# A Nanobody Against a DUF493 Domain Protein

A leucine ends the chain of the target, a DUF493 domain-containing protein from Bacteroidota, and several side chains of the starting nanobody gather around it.

Target sequence: MEPSQFRDLLNENNAWPSVYMFKFICPSDASTIAEVKGLFQGEISDLVMRDSSNGNYVSITIKTRVHDAGEVITYYEKASHIKGLMAL

Starting nanobody: DVQLVESGGGLVQPGGSLRLSCAASGRSVGTLTVGWFRQAPGKEREFVVAISVLGSTDDAVSLEGRFTISRDNAKNTVYLQINSLRPEDTAVYYCASLDPRRGRYSFEPDDMGYWGQGTLVTVSS

Predicted structure:
Amino acid sequence: MEPSQFRDLLNENNAWPSVYMFKFICPSDASTIAEVKGLFQGEISDLVMRDSSNGNYVSITIKTRVHDAGEVITYYEKASHIKGLMAL
Amino acid sequence: DVQLVESGGGLVQPGGSLRLSCAASGRSVGTLTVGWFRQAPGKEREFVVAISVLGSTDDAVSLEGRFTISRDNAKNTVYLQINSLRPEDTAVYYCASLDPRRGRYSFEPDDMGYWGQGTLVTVSS
Repeated sequence: MEPSQFRDLLNENNAWPSVYMFKFICPSDASTIAEVKGLFQGEISDLVMRDSSNGNYVSITIKTRVHDAGEVITYYEKASHIKGLMAL
Repeated sequence: DVQLVESGGGLVQPGGSLRLSCAASGRSVGTLTVGWFRQAPGKEREFVVAISVLGSTDDAVSLEGRFTISRDNAKNTVYLQINSLRPEDTAVYYCASLDPRRGRYSFEPDDMGYWGQGTLVTVSS
């Protein structure tokens, strides 16, 4: 999806500021999990983590207050640098 | 619900390339996180590569970037491009998708929601 298309979809489906929900599939690795949490620097409104059936992954759901679509896109860009992490 | 059908498997020589297709029906592939898995003889089914709804991709590090996933929304199809084929890549290849209704999600085979029936890739030694 083109970045401008994603920004438009965010603006069409949200009123800002709002609580936005991020979903990640993360390797079950303590340092990687810490990197994910660190992206949000304590701005987390809600955090749910669930182990995968065989324990090789952790699903991470983070809700955080965001002020505009640009902030959401910045979180996704930062997350893209974390090896082994998939943002959903 | 969604149905997935793989195609494109066959016999190839080492160093060759192959493109597998995963045709989806019942839902737009643009609304699914789709992954490719493989099962070699005598081994467990293992994760290869996935593409999210947002278009981000994630692959198994051990595959050294030889496997590339892509999506064509107009054809409702996900592709797996396999390059520099090796005999150890011989396996049945499956596409699978997450079930968006589940609260637990991962790339464990048991955590996937929908599966195709598989397509066999054989790399001659």

That leucine is target Leu88, and the site extends from it across neighboring strands and loops. Both chains are numbered sequentially, without an antibody scheme. Every structure and outcome here is a computed prediction, and none comes from the laboratory. Substitutions are always in the binder, and each candidate is compared with its parent, the best design so far.

## 1. Ser56Asp and Ser106Thr

Ser56 in CDR2 grazes target Met86 and Ala87, while Ser106 in CDR3 rests on target Ser52 and Tyr57. The candidate is predicted to perform far worse than the parent. No reliable pose emerges; added charge or branching may fit poorly.

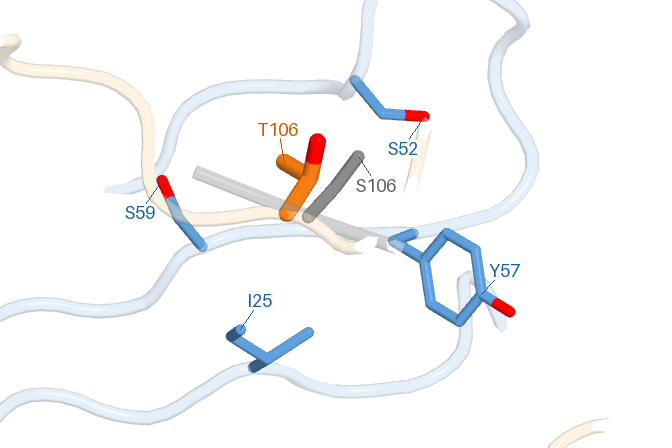
Ser106Thr near target Ile25, Ser52, Tyr57 and Ser59, with the old side chain gray, the new one orange and target residues blue. Throughout, dashed lines are the polar contacts of just the one model drawn; the description keeps to bonds found in a majority of the models.

## 2. Asp58Met and Gly113Ala

Asp58 in CDR2 skims target Gly84 and Met86; Gly113 has no stable contact. Predicted affinity is retained, and the parent stays. Met58 lies against target Leu85 and Met86, and the binder's Pro100 backbone hydrogen bonds to target Lys23, without evident benefit.

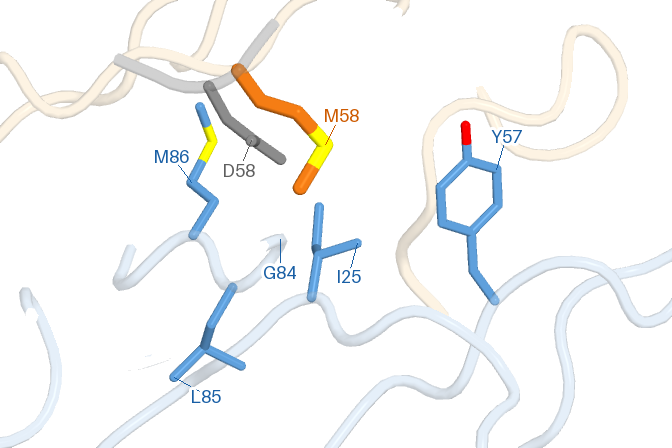
Asp58Met near target Gly84, Leu85 and Met86.

## 3. Leu98Tyr and Arg104Tyr

In CDR3, Leu98 touches target Leu88, and Arg104 hydrogen bonds to the backbone of target Asp51. The pair sharply reduces predicted binding. With no dependable pose, crowding by either ring is only a conjecture.

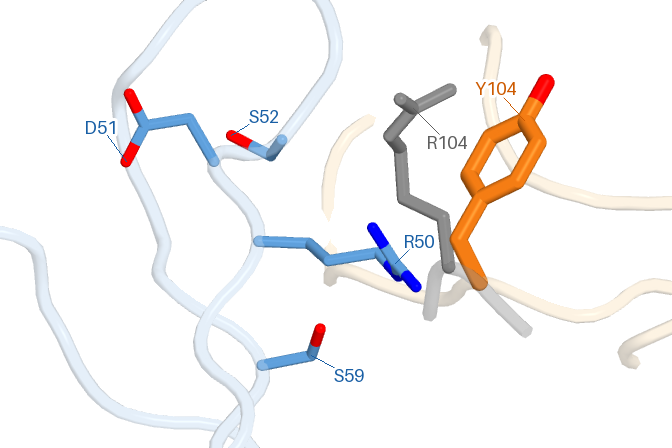
Arg104Tyr overlaid on the parent's pose, near target Arg50 and Asp51.

## 4. Phe107Leu and Glu108Asp

Phe107 covers target Ile25, Tyr57 and Met86, while Glu108 hydrogen bonds along the target loop from Ser52 to Asn56. Modelled affinity is conserved, so the parent remains. Leu107 keeps Ile25 and Tyr57 but releases Met86, and Asp108 still grips the loop, though binder Leu98 leaves target Leu88. The shorter side chains apparently preserve the essential chemistry.

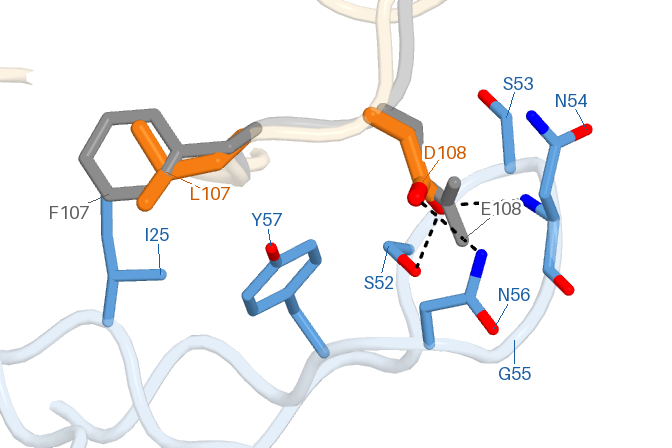
Glu108Asp and Phe107Leu near target Ile25, Ser52, Asn56 and Tyr57.

## 5. Ile51Phe, Tyr105Leu and Ser106Arg

Ile51 brushes target Met86, and Ser106 meets target Ser52 and Tyr57. Tyr105 lies across target Lys23, Ile25, Ser59 and Leu88, hydrogen bonding to Thr61 and the Ile60 backbone. In the prediction, this candidate falls far below the parent. Its placement is uncertain, and no substitution can be singled out.

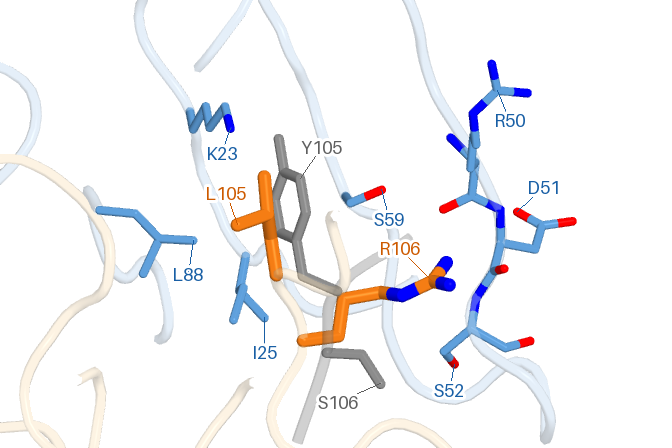
Tyr105Leu and Ser106Arg overlaid on the parent's pose, near target Ile25, Ser52 and Ser59.

## 6. Ser106Asn and Asp111Asn

Ser106 sits against target Ser52 and Tyr57; Asp111 hydrogen bonds to the side chain and backbone of target Ser53. Computed affinity is greatly diminished, and no convincing complex forms. An amide may be a poorer acceptor than the carboxylate, although Asn106 could also be responsible.

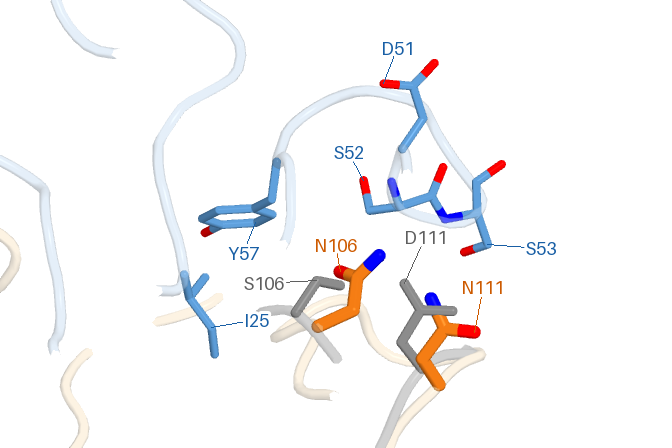
Ser106Asn and Asp111Asn overlaid on the parent's pose, near target Ser52, Ser53 and Tyr57.

## 7. Thr57Ser and Leu98Asp

Thr57 lightly touches target Met86, and Leu98 contacts target Leu88. These substitutions cut predicted binding steeply and leave the pose unresolved. A charge beside the target's leucine seems the likelier cause.

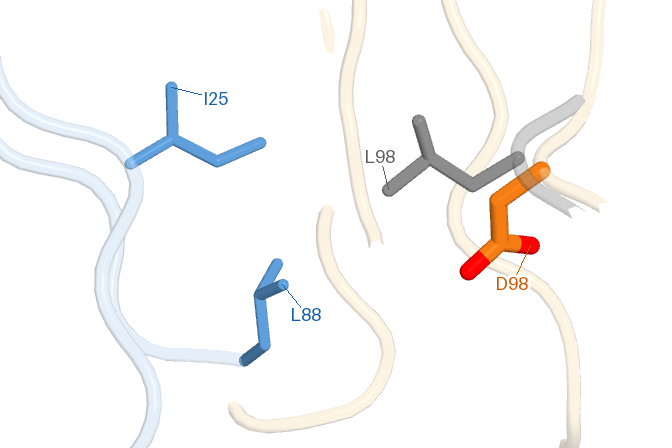
Leu98Asp overlaid on the parent's pose, near target Ile25 and Leu88.

## 8. Thr33Ile, Gly103Leu and Phe107Val

Thr33 in CDR1 meets target Leu88, Gly103 grazes target Arg50 and Ser59, and Phe107 covers target Ile25, Tyr57 and Met86. Expected affinity is severely compromised, with no trustworthy pose. Valine may be too short, or replacing glycine may strain CDR3.

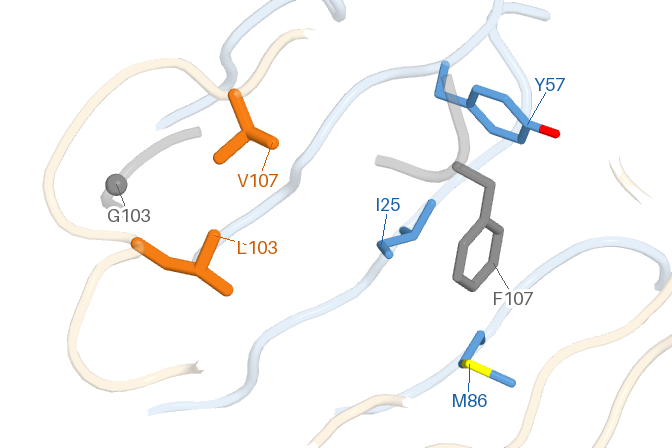
Phe107Val and Gly103Leu overlaid on the parent's pose, with target Ile25, Tyr57 and Met86.

## 9. Ser52Asn and Phe107Leu

Binder Ser52 touches target Met86 and hydrogen bonds to the Ala87 backbone; Phe107 spans target Ile25, Tyr57 and Met86. The candidate is predicted to perform worse than the parent. Asn52 keeps the hydrogen bond and adds packing on Ala87, while Leu107 again releases Met86. Since candidate 4 tolerates Leu107, suspicion falls on Asn52, though its contacts show no defect.

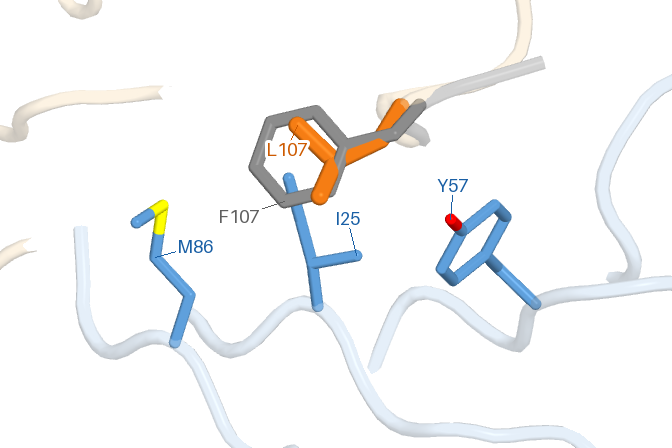
Phe107Leu near target Ile25, Tyr57 and Met86.

## 10. Tyr105Phe and Glu108Asp

Tyr105 packs across the target's strands and hydrogen bonds to Thr61 and the Ile60 backbone, while Glu108 binds the loop around target Asn56. Predicted affinity improves, and this candidate becomes the parent. Phe105 gives up those hydrogen bonds but keeps its packing and adds target Phe24; Asp108 retains most of its loop bonds. The ring seems to matter more than the hydroxyl, though the credit cannot be divided between the substitutions.

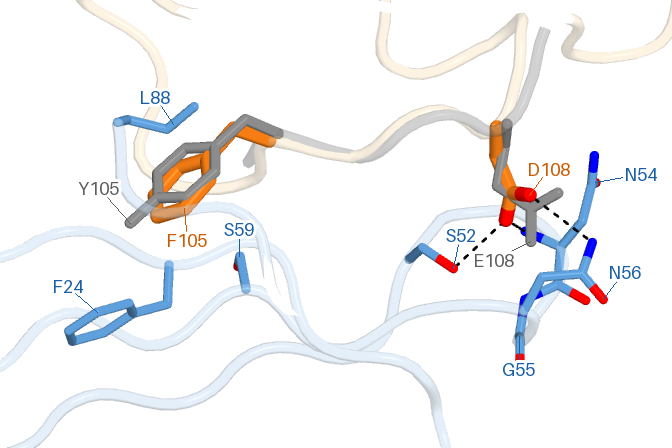
Glu108Asp and Tyr105Phe near target Phe24, Ser52, Asn56 and Leu88.

## 11. Phe105Tyr and Ser106Arg

Phe105 contacts target Lys23, Phe24, Ile25, Ser59 and Leu88, and Ser106 now rests on target Tyr57 alone. The pair greatly weakens modelled binding, and no pose is secure. Because the starting design accommodates Tyr105, the long, charged Arg106 is the stronger suspect.

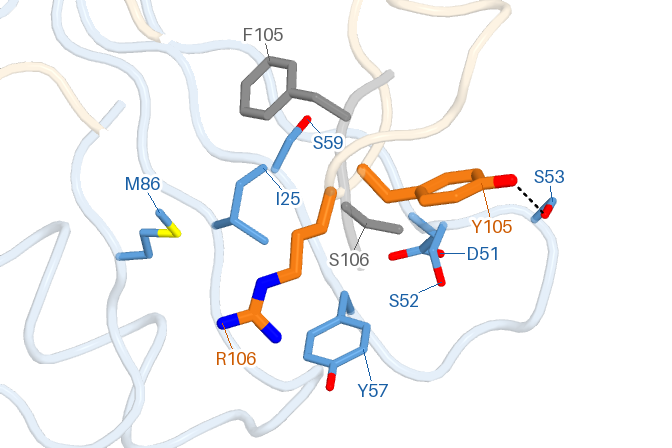
Phe105Tyr and Ser106Arg near target Ile25, Ser52, Tyr57 and Ser59.

## 12. Leu54Gln, Leu98Gln and Phe107Leu

Leu54 in CDR2 reaches target Phe6 and Tyr76, Leu98 touches target Leu88, and Phe107 covers target Ile25, Tyr57 and Met86. Predicted affinity suffers badly, and the complex is ill defined. Polar amides probably make poor replacements for leucines that face hydrophobic partners.

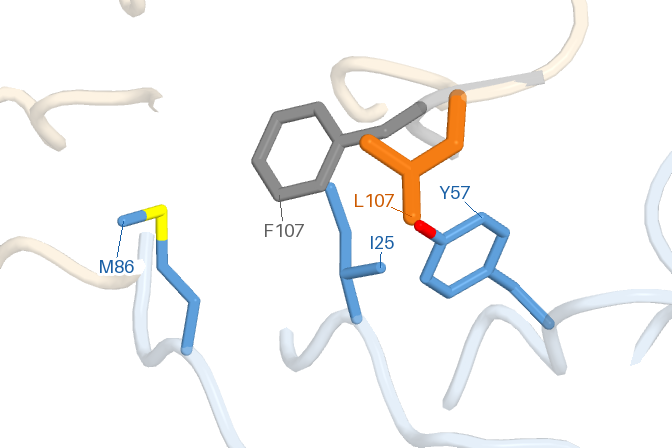
Phe107Leu overlaid on the parent's pose, near target Ile25, Tyr57 and Met86.

## 13. Thr33Trp, Ser52Tyr and Asp111Asn

Binder Thr33, Ser52 and Asp111 contact target Leu88, Met86 and Ser53, respectively. The candidate is computed to fare far worse than the parent and finds no reliable pose. Two large rings may crowd the target's tail, and the carboxylate at 111 is also gone.

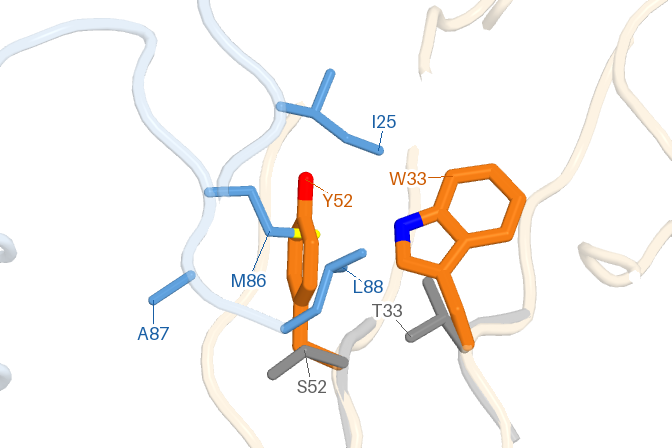
Ser52Tyr and Thr33Trp overlaid on the parent's pose, near target Met86, Ala87 and Leu88.

## 14. Asp58Leu, Arg102Lys and Phe105Leu

Asp58 skims target Gly84 and Met86, Arg102 brushes target Lys23, and Phe105 lies broadly across the target's strands. Modelled affinity rises, making this the new parent. Leu58 settles on Gly84 and Met86, while Lys102 has no stable partner and Leu105 makes only glancing contacts. Binder Ser52 and Leu54 gain contacts at the target's tail as Thr33 and Leu98 lose their hold on Leu88. Closer CDR2 packing may explain the gain, although hydrophobicity at 58 is not sufficient in candidate 2.

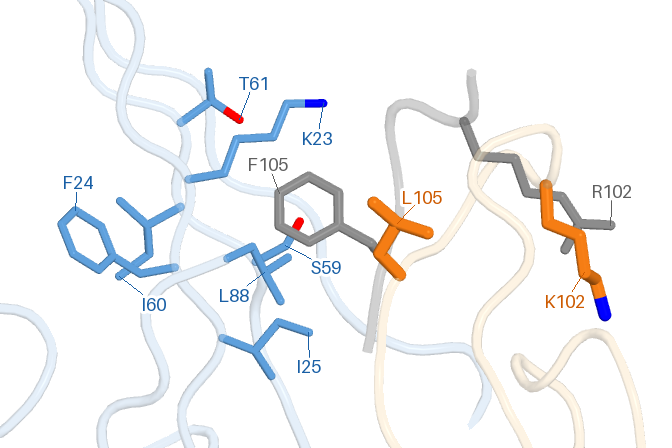
Phe105Leu and Arg102Lys, with target Lys23, Ile25, Ser59 and Leu88.

## 15. Leu105Phe and Phe107Leu

Leu105 grazes target Ile25, Ser59 and Leu88; Phe107 covers target Ile25, Tyr57 and Met86. The exchange boosts predicted binding and is carried forward. Phe105 packs against Lys23, Ile25, Ser59 and Leu88, and its backbone hydrogen bonds to target Arg50 and Ser59. Leu107 releases Met86, while binder Phe47, Ala50 and Leu58 gain target Tyr57, Met86 and Ile25, respectively. Binder Gly103 and Arg104 lose hydrogen bonds, but the restored ring and the smaller residue at 107 plausibly allow a closer overall fit.

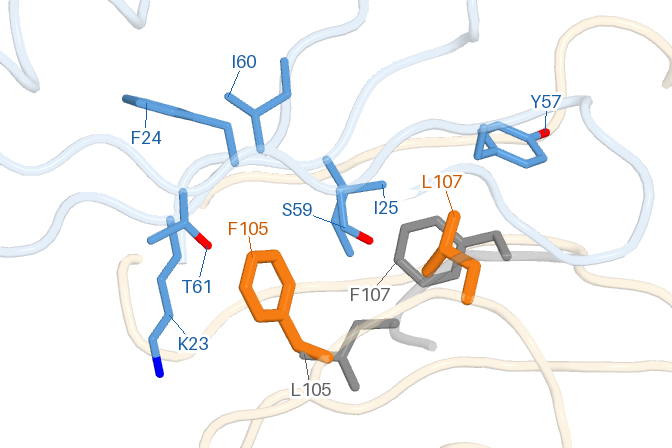
Leu105Phe and Phe107Leu near target Lys23, Ile25, Tyr57 and Ser59.

## 16. Ser56Val and Arg104Trp

Ser56 now packs against target Met86 and Ala87 and hydrogen bonds to the latter's backbone. Arg104 lies against the like-charged target Arg50. Expected affinity is compromised. Val56 touches only Met86, Trp104 rests on Arg50, and the binder's Phe105 backbone loses its bond to Arg50. The lost hydrogen bonds may outweigh any relief of repulsion.

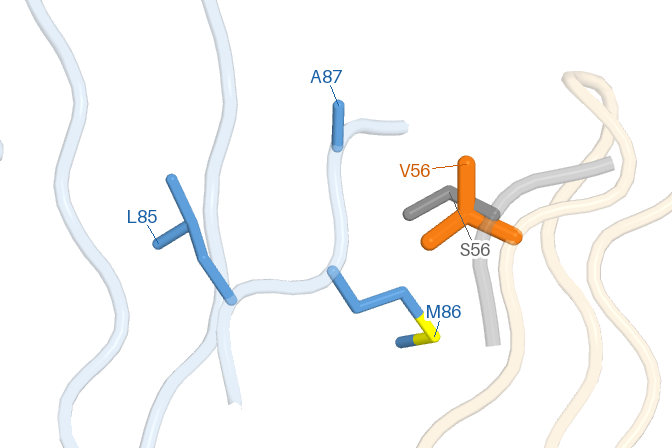
Ser56Val near target Leu85, Met86 and Ala87.

## 17. Thr33Ile, Ser52Ala and Asp108Gln

Thr33 brushes target Leu88. Binder Ser52 touches target Met86 and Leu88 and bonds to the Ala87 backbone, while Asp108 contacts target Ser52 and bonds to Ser53. The prediction places this candidate far behind the parent. Ile33 gains packing on Leu88, but Ala52 loses the backbone bond and Gln108 bonds only to target Asn54. Binder Leu54 and Phe105 also shed contacts, suggesting that two polar anchors have loosened together.

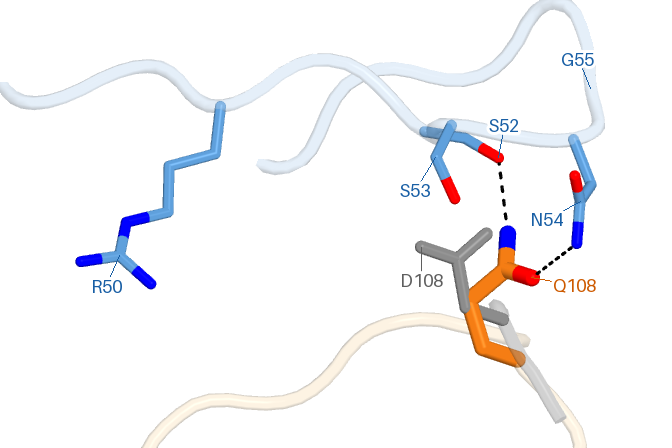
Asp108Gln near target Ser52, Ser53 and Asn54.

## 18. Ser106Asn and Asp108Glu

Ser106 skims target Ile25, Arg50 and Ser59, and Asp108 holds target Ser52 and Ser53. Computed affinity is diminished. Glu108 keeps those contacts, and Asn106 hydrogen bonds to Ser59 and the Arg50 backbone. However, binder Phe105 loses both backbone bonds and Leu58 leaves target Gly84, so the new bonds may displace better ones.

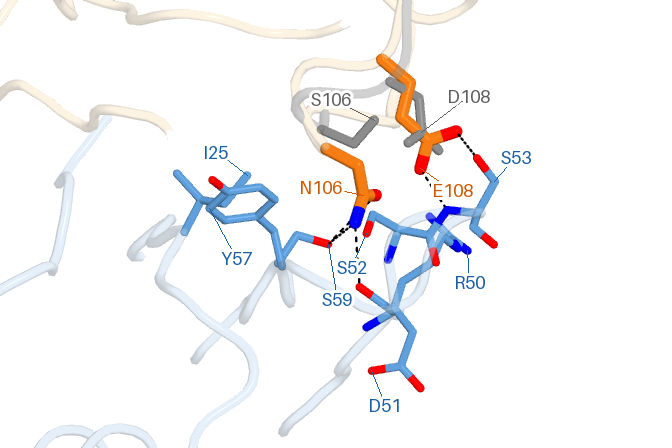
Asp108Glu and Ser106Asn near target Arg50, Ser52, Ser53 and Ser59.

## 19. Leu54Ile, Ser56Gln and Leu107Asn

Leu54 contacts target Phe6, Tyr76, Ala87 and Leu88; Ser56 holds target Met86 and Ala87; Leu107 covers target Ile25 and Tyr57. The trio sharply lowers predicted binding, leaving no credible pose. A polar group at 107 or altered shapes in CDR2 could each be responsible.

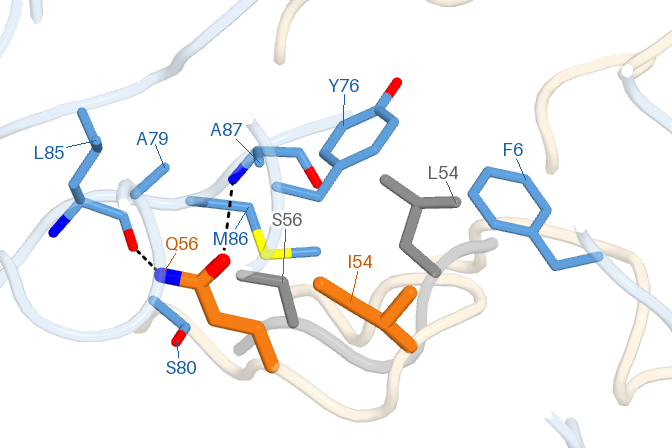
Ser56Gln and Leu54Ile overlaid on the parent's pose, near target Phe6, Tyr76, Met86 and Ala87.

## The resulting design

Candidate 15 is the overall best, carrying Asp58Leu, Arg102Lys, Tyr105Phe, Phe107Leu and Glu108Asp. It is predicted to bind far better than the start, with a confidently modelled interface.

Its sequence: DVQLVESGGGLVQPGGSLRLSCAASGRSVGTLTVGWFRQAPGKEREFVVAISVLGSTLDAVSLEGRFTISRDNAKNTVYLQINSLRPEDTAVYYCASLDPRKGRFSLDPDDMGYWGQGTLVTVSS

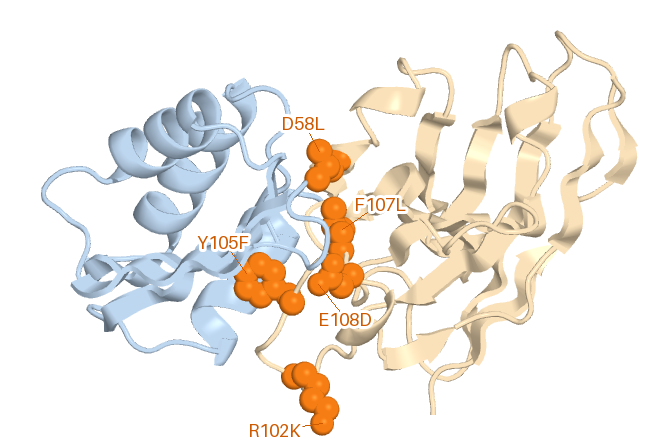
The final complex, with the target pale blue, the binder pale orange and side chains that differ from the start as orange spheres.

## What the target asks of a binder

The predictions favor a hydrophobic center with small polar anchors, although no substitution is tested alone. Binder Phe105 spans target Ile25 and Leu88, Leu107 covers target Ile25 and Tyr57, Leu58 meets target Met86, and Leu54 reaches target Phe6 and Tyr76.

Serines at binder positions 52 and 56 suit the exposed backbone of target Ala87. Acidic residues suit the other edge, where binder Asp108 hydrogen bonds to target Ser53 and Asp111 forms a salt bridge with target Arg50.

The predictions argue against enlarging binder Ser106, placing bulk at 52, neutralizing 108 or 111, and putting polar groups at 54 or 107. Binder Leu98 is also best kept, since every candidate replacing it loses its pose, even though it makes no steady target contact in the final design.